# Side-chain replacements in a minibinder against a Microgenomates toxin

The binder covers a mixed surface on a toxin from the Microgenomates group: a helical stretch bearing leucines and charged residues, and a neighbouring region of strands and loops that presents a tyrosine. The target sequence may be a single domain of the toxin. The 93-residue binder meets it with two helices. All structures and binding outcomes described here are computed, and none is measured.

Target sequence: MVFKFKYNVSFDSDKNTLLKETRGMSFEDLLDLVYNGKVLDNIEHNNLKKHPNQSVLIIKTTGYVYAMPYVIDDKKKMIFLKTAYPSHNLTKKYAKNNTG

Starting binder: DEEEEEEELTFFIDQFKDFKEFMKPAKSLAKRKRNNSSKRKRIKKTIKKMVNDFLEQQKNRIKSLKDEDDGVSDEMEKIYKEFEKALKKLLKQ

Predicted complex (target, then binder):
């Protein structure tokens, strides 16, 4: 699906380096996938309206499905990418649903 | 509602499992002999920050569920403490 962040996006450069060195996948790579319509889901925690800025993007890659937690800071008008990690469980879940 | 609570609990457990599996190779990267002392220290600090941020996010989710007086939040707290201990142990290795 097409997804667009509400504000400018920021992330920790050291986390980005670690992600690249661990998996060959950067926040920039994941953002490019997001902007090219590779978002499978945007999970806002159900029944968590008191904490509406706690969300997880589910992103399809050529390999694993990635979970990318992010925070919306309306005061700073910024989106902070907290981390990203591949998910075996989500890869299995969305592989079944993608097979039409 | 028991089915919905079970699905939410399963997703919660799976998030911890997936994150923990991701942290293992990140920790191995910190121990590579070709890294100098400064790079090893920076990688370990970054891993600690990633773990702490992940734990904070899960704790905030549990707090939200407790405000709704949801019985699943007690089980999530038990799981959180178990995974918190495992992740903190991984940081010390």
């Amino acid at each position: 699906m097409v997804f667009k962040f509400k504000y400018n996006v920021s992330f920790d450069s050291d986390k980005n380096t670690l992600l690249k060195e661990t998996r060959g996948m950067s926040f920039e790579d994941l953002l490019d996938l997001v902007y090219n319509g590779k978002v499978l889901d945007n999970i806002e925690h159900n029944n968590l309206k008191k904490h509406p800025n706690q969300s997880v993007l589910i992103i399809k890659t050529t390999g694993y499905v990635y979970a990318m937690p992010y925070v919306i800071d309306d005061k700073k008008k910024m989106i902070f990418l907290k981390t990203a990690y591949p998910s075996h469980n989500l890869t299995k879940k969305y592989a079944k649903n993608n097979t039409g | 509602d028991e089915e919905e609570e079970e699905e939410e609990l399963t997703f919660f457990i799976d998030q911890f499992k997936d994150f923990k599996e991701f942290m293992k190779p990140a920790k191995s990267l910190a121990k590579r002999k070709r890294n100098n002392s400064s790079k090893r220290k920076r990688i370990k600090k970054t891993i600690k920050k990633m773990v702490n941020d992940f734990l904070e996010q899960q704790k905030n989710r549990i707090k939200s569920l407790k405000d709704e007086d949801d019985g699943v939040s007690d089980e999530m707290e038990k799981i959180y403490k178990e995974f918190e201990k495992a992740l903190k142990k991984l940081l010390k290795q």

Each mutant is built from, and compared with, the best design so far. Replacements always refer to the binder and come in pairs, so neither member can be assigned the outcome alone.

## 1. p.Phe22Ser/p.Ala26Thr

The mutant p.Phe22Ser/p.Ala26Thr underperforms badly in silico and has no reliable bound structure. In the first helix of the starting binder, Phe22 lies against target Leu19, Thr22, Arg23 and Tyr85, and Ala26 meets target Leu18. Serine probably leaves the ring's space unfilled, while branched threonine may crowd the leucine.

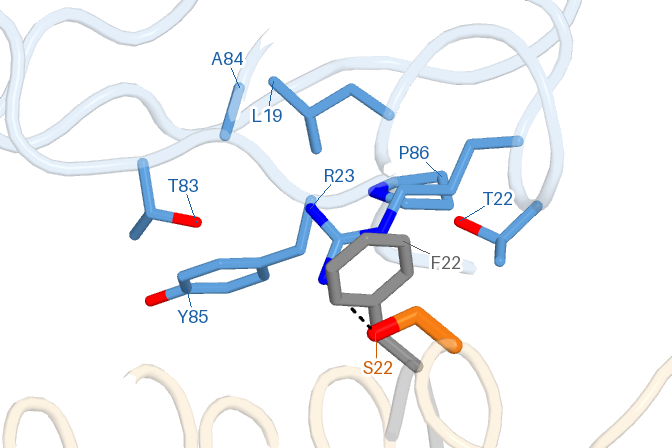
Close-up of p.Phe22Ser near target Leu19, Thr22, Arg23 and Tyr85, with the old side chain gray, the new one orange and target residues blue. The close-ups each come from a single predicted structure, whose polar contacts are dashed; the text counts only contacts that most of the models share.

## 2. p.Ala26Ser/p.Thr46Trp

With p.Ala26Ser/p.Thr46Trp, the predicted loss is large and the binder's placement becomes uncertain. Binder Thr46, in the second helix, fits against target Asp14, Lys15 and Leu18, where tryptophan may be too bulky. Serine at 26, like threonine, would bring a hydroxyl to the nonpolar target Leu18.

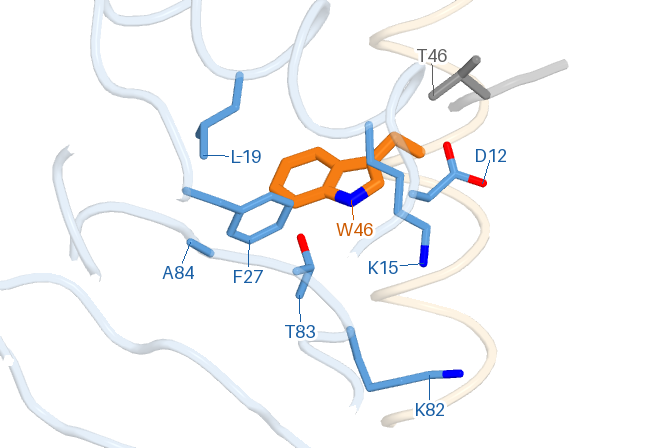
p.Thr46Trp laid onto the earlier design's pose, near target Asp12, Lys15, Leu19 and Thr83.

## 3. p.Phe11Tyr/p.Asp18Glu

The pair p.Phe11Tyr/p.Asp18Glu is predicted to bind worse. In the first helix, Tyr11 retains phenylalanine's contact with target Leu90. Glu18 keeps the hydrogen bond to target Ser87 and reaches the backbone of His88 and Asn89, but gives up aspartate's contact with Tyr85. Binder Asn60 also gains a hydrogen bond to target Gln54. The added bonds may not repay the lost packing, though the contacts leave the cause unclear.

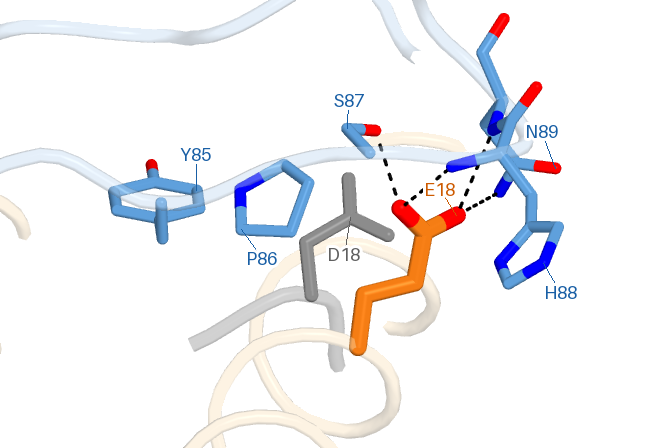
p.Asp18Glu with target Tyr85, Ser87, His88 and Asn89.

## 4. p.Phe19Ile/p.Phe22Ile

For p.Phe19Ile/p.Phe22Ile, the modelled interface deteriorates sharply, leaving no dependable arrangement of the chains. Both original rings rest against target Tyr85. Isoleucine is hydrophobic too, but shorter and branched near the backbone, which suggests that this patch needs shape and reach as well as nonpolar character.

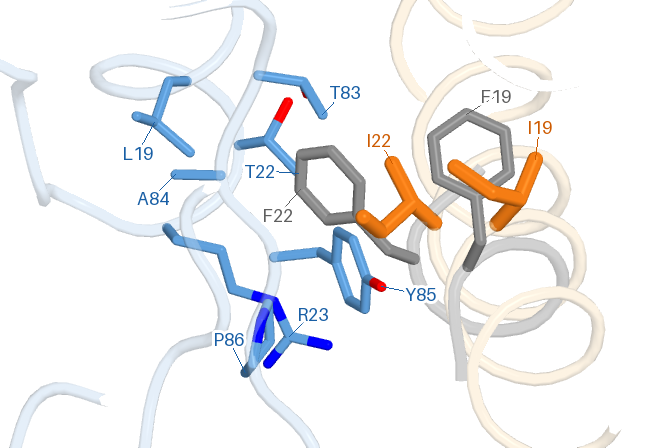
p.Phe22Ile and p.Phe19Ile laid onto the earlier design's pose, near target Leu19, Thr22, Arg23 and Tyr85.

## 5. p.Phe11Ala/p.Phe54Leu

The mutant p.Phe11Ala/p.Phe54Leu comes out behind in the prediction. Ala11 no longer holds target Leu90, and Leu54, in the second helix, loses phenylalanine's contact with target Tyr85. Both side chains appear too short for their partners. A new contact between binder Gln57 and target Gln54 evidently does not compensate.

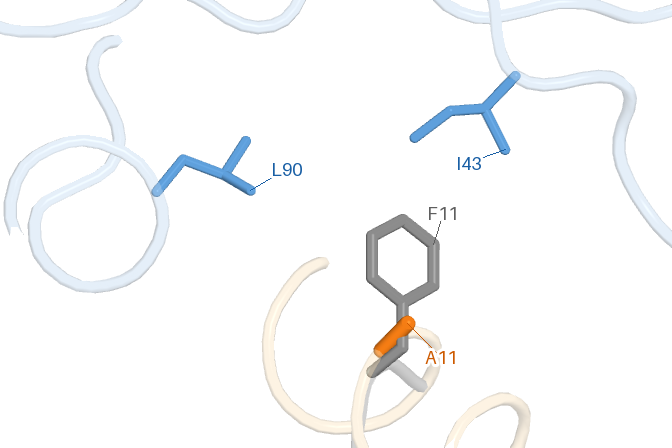
p.Phe11Ala beside target Ile43 and Leu90.

## 6. p.Arg42Asn/p.Ser64Tyr

A large predicted loss follows p.Arg42Asn/p.Ser64Tyr, and the complex cannot be modelled with confidence. Both sites are in the second helix. Binder Arg42 forms a salt bridge with target Asp14, which short, neutral asparagine cannot reproduce. Binder Ser64 only grazes target His51, and a tyrosine might crowd that loop.

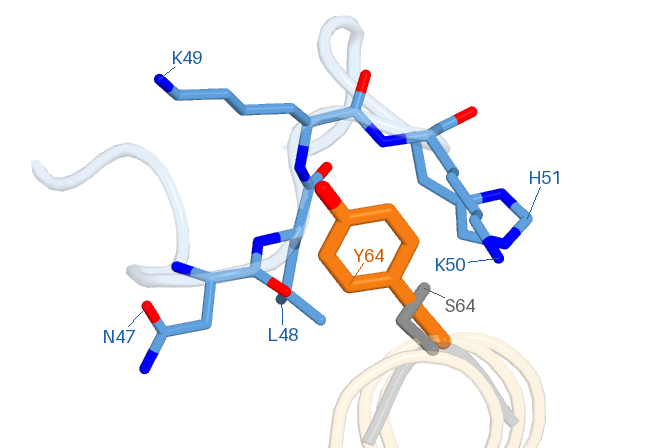
p.Ser64Tyr laid onto the earlier design's pose, near target Lys49, Lys50 and His51.

## 7. p.Phe54Tyr/p.Glu68Asp

The combination p.Phe54Tyr/p.Glu68Asp is predicted to bind far worse, with no trustworthy binding geometry. Binder Phe54 sits against target Tyr85, where an added hydroxyl may lack room or a partner. Binder Glu68 has no persistent target contact to lose, although aspartate could weaken its helix.

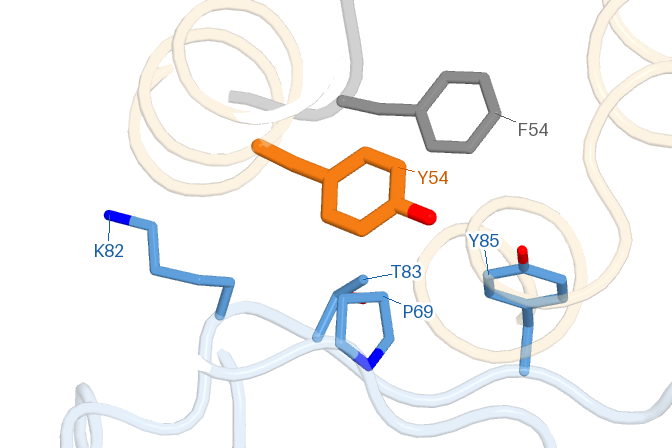
p.Phe54Tyr laid onto the earlier design's pose, near target Pro69, Lys82, Thr83 and Tyr85.

## 8. p.Phe11His/p.Gln15Lys

In silico, p.Phe11His/p.Gln15Lys underperforms by a wide margin and yields no convincing complex. Histidine offers target Leu90 a smaller, more polar ring than phenylalanine. Binder Gln15, a helical turn away, only brushes target Val56 and Tyr85, and lysine may bring a poorly accommodated charge to them.

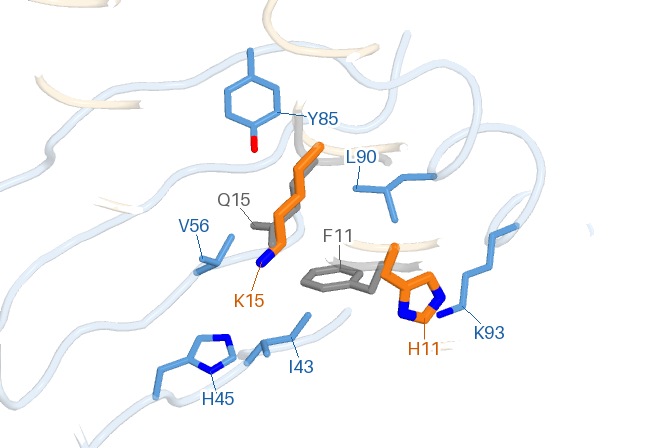
p.Phe11His and p.Gln15Lys with target Ile43, Val56, Tyr85 and Leu90.

## 9. p.Asp14His/p.Asp18His

With p.Asp14His/p.Asp18His, the modelled interface deteriorates severely and the binding position is unresolved. In the starting design, binder Asp14 touches target Asn89, while binder Asp18 contacts Tyr85 and hydrogen-bonds to Ser87. Bulkier, mostly neutral histidines probably suit this polar segment less well than compact carboxylates.

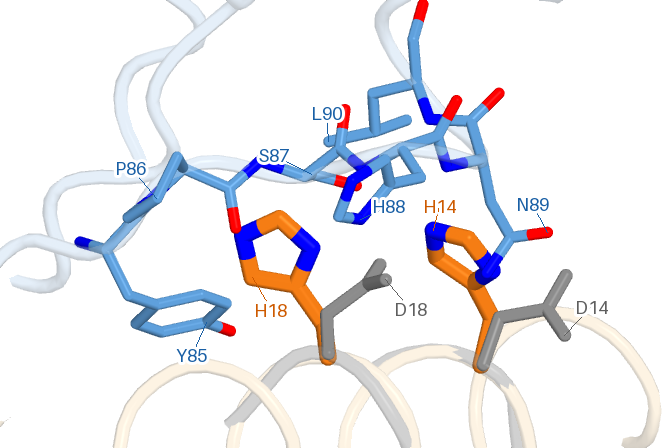
p.Asp18His and p.Asp14His laid onto the earlier design's pose, near target Tyr85, Ser87 and Asn89.

## 10. p.Lys49Ala/p.Arg61Tyr

The mutant p.Lys49Ala/p.Arg61Tyr outperforms the starting design in silico. In the second helix, Ala49 gives up lysine's salt bridge to target Asp12 and most of its contact with Lys15. Tyr61 lies against target His45, as arginine did, and its ring may match the histidine better. Elsewhere, binder Met50 gains contact with target Leu18, and binder Gln57 meets target Gln54 through packing and a backbone hydrogen bond. Both replacements are carried forward.

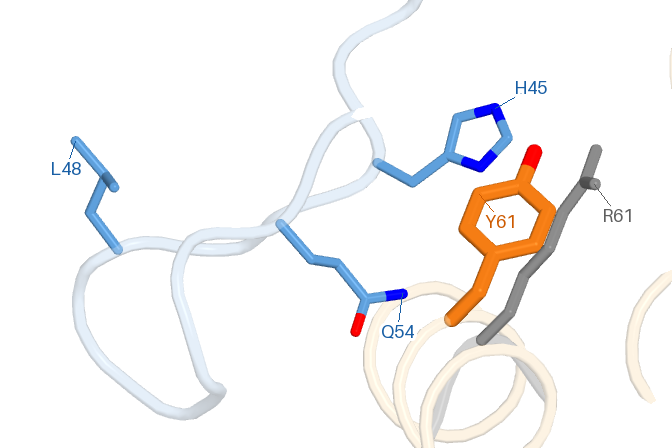
p.Arg61Tyr with target His45, Leu48 and Gln54.

## 11. p.Phe22Tyr/p.Met50Phe

The pair p.Phe22Tyr/p.Met50Phe comes out far behind in the prediction. Tyr22 keeps most of phenylalanine's neighbours but loses target Thr22. Phe50, in the second helix, retains target Lys15 and Leu18 and adds Thr83. Binder Asp18 loses a hydrogen bond to the backbone of target His88, and binder Lys39 its salt bridge to target Glu21. These distant losses suggest that the extra bulk shifts the binder.

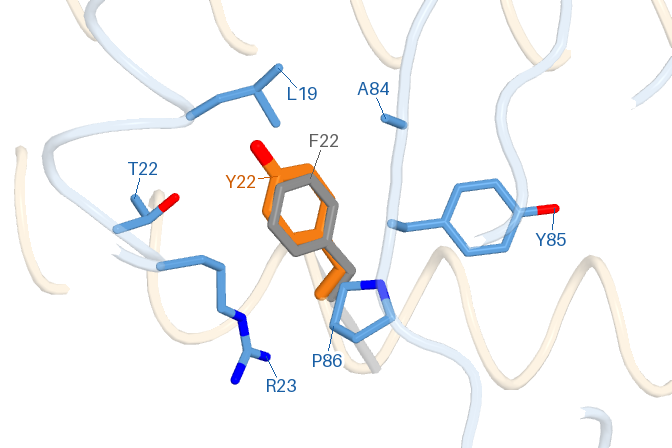
p.Phe22Tyr with target Leu19, Thr22, Arg23, Tyr85 and Pro86.

## 12. p.Gln57Leu/p.Ile62Val

The replacements p.Gln57Leu/p.Ile62Val, both in the second helix, give a predicted gain. Leu57 preserves the backbone hydrogen bond and the contacts with target Gln54 and Pro69, and adds Lys82. A nonpolar side chain plausibly suits the proline ring and the lysine's hydrocarbon stem. Position 62 makes no lasting target contact with either residue, while binder Gln15 now rests against target Tyr85. This mutant becomes the best design so far.

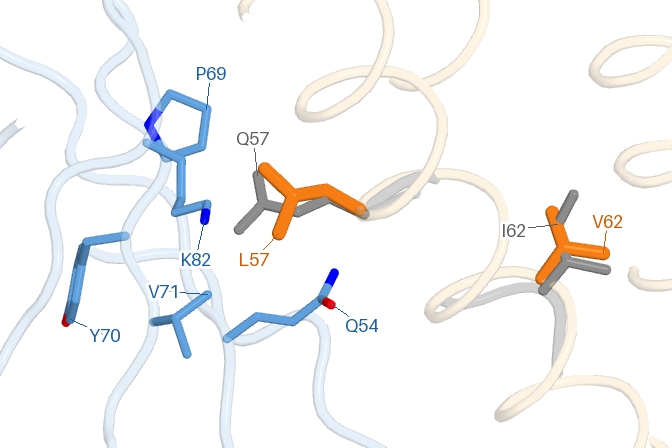
p.Gln57Leu and p.Ile62Val with target Gln54, Pro69, Val71 and Lys82.

## 13. p.Pro25His/p.Asp53Glu

The mutant p.Pro25His/p.Asp53Glu is predicted to bind much worse and has no well-defined docking position. Binder Pro25, in the first helix, touches target Thr22, and histidine may fit poorly there. Binder Asp53, in the second, forms salt bridges with target Lys15 and Lys82. Glutamate conserves the charge but could carry it beyond the best position between the lysines.

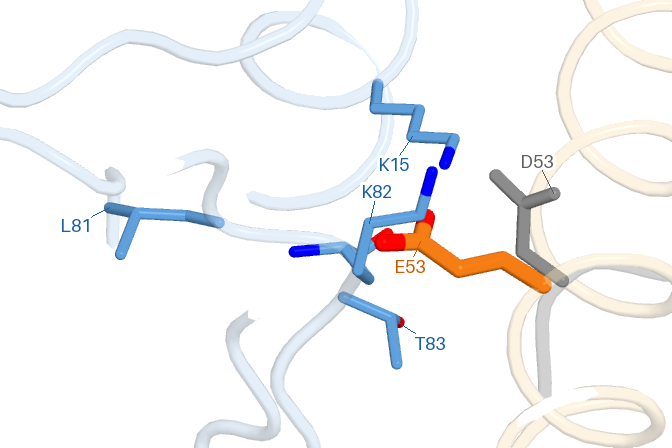
p.Asp53Glu laid onto the earlier design's pose, near target Lys15 and Lys82.

## 14. p.Asp53Tyr/p.Tyr61Thr

For p.Asp53Tyr/p.Tyr61Thr, the predicted loss is severe, and no credible bound arrangement emerges. Tyrosine at 53 removes the charge that pairs with target Lys15 and Lys82 and, like glutamate, is longer than aspartate. Threonine at 61 is probably too short to reach target His45 as arginine and tyrosine do.

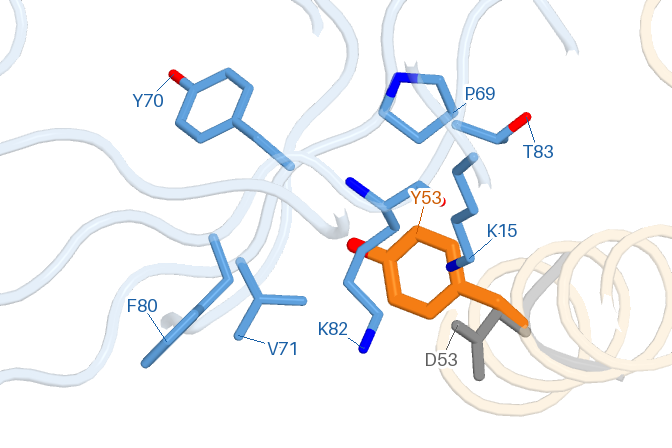
p.Asp53Tyr laid onto the earlier design's pose, near target Lys15, Val71 and Lys82.

## 15. p.Ala49Arg/p.Leu57Met

The pair p.Ala49Arg/p.Leu57Met comes out about level in the prediction. Arg49 restores the salt bridge to target Asp12, and Met57 keeps leucine's contacts while adding target Tyr70. The bridge may be worth little, and position 57 seems to accept either nonpolar chain, although opposing effects could cancel. The best design so far keeps Ala49 and Leu57.

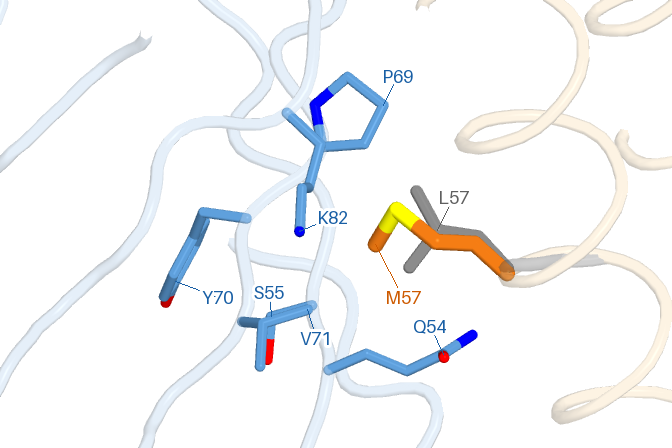
p.Leu57Met with target Gln54, Pro69, Tyr70 and Lys82.

## 16. p.Pro25Glu/p.Phe54Met

With p.Pro25Glu/p.Phe54Met, the modelled interface improves. Glu25 trades proline's contact with target Thr22 for a salt bridge to Arg23, and removing proline may also steady the helix. Met54 stays against target Tyr85, perhaps because its flexible chain has the reach that leucine lacks without tyrosine's hydroxyl. Binder Ile43 gains contact with target Leu18, while binder Arg42 loses its packing against target Asp14 but keeps the salt bridge. Both replacements are retained.

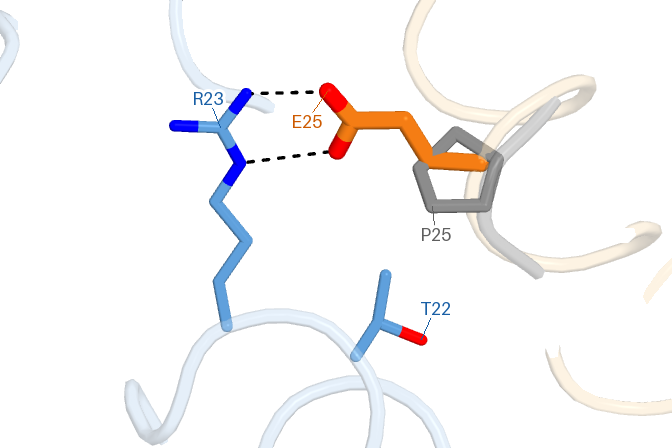
p.Pro25Glu with target Thr22 and Arg23.

## What the target wants from a binder

The overall best design is p.Pro25Glu/p.Lys49Ala/p.Phe54Met/p.Gln57Leu/p.Arg61Tyr/p.Ile62Val. It is predicted to bind far better than the starting design, with a confidently modelled interface.

Final binder: DEEEEEEELTFFIDQFKDFKEFMKEAKSLAKRKRNNSSKRKRIKKTIKAMVNDMLELQKNYVKSLKDEDDGVSDEMEKIYKEFEKALKKLLKQ

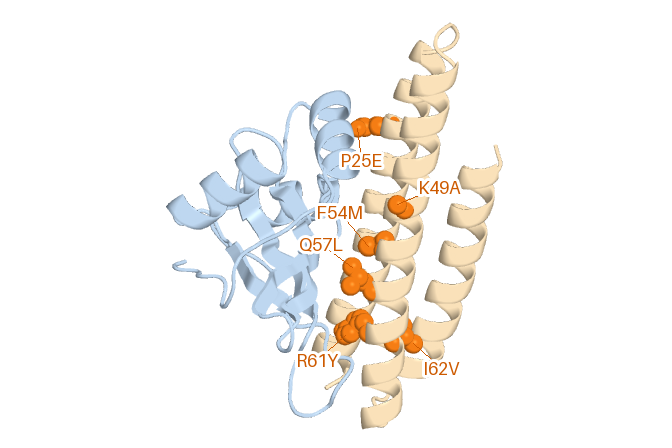
The whole final complex, with the target pale blue, the binder pale orange and the side chains that differ from the start as orange spheres.

The predictions favor close nonpolar packing around target Tyr85, supplied by binder Phe19, Phe22 and Met54, with Phe22 also covering the target helix at Leu19. Beside target Leu18 and Lys15, they favor the small to moderate side chains of binder Ala26, Ile43, Thr46 and Met50. Farther out, they favor binder Phe11 against target Ile43 and Leu90, leucine or methionine at 57 against target Pro69 and Lys82, and tyrosine at 61 against target His45.

The favored polar contacts appear to depend on length as well as charge. Binder Asp18 hydrogen-bonds to target Ser87 and Asn89, and binder Asp53 pairs with target Lys15 and Lys82. Along the target helix, binder Glu25, Lys39 and Arg42 complement Arg23, Glu21 and Asp14, respectively. A salt bridge from binder position 49 to target Asp12 appears dispensable.

With the caveat that every replacement is assessed in a pair, the predictions argue against shrinking or adding polarity to binder Phe11 and Phe22, lengthening Asp18 or Asp53, removing the charge of Arg42, and placing large rings at 46 or 50. They favor a close fit over simply adding contacts.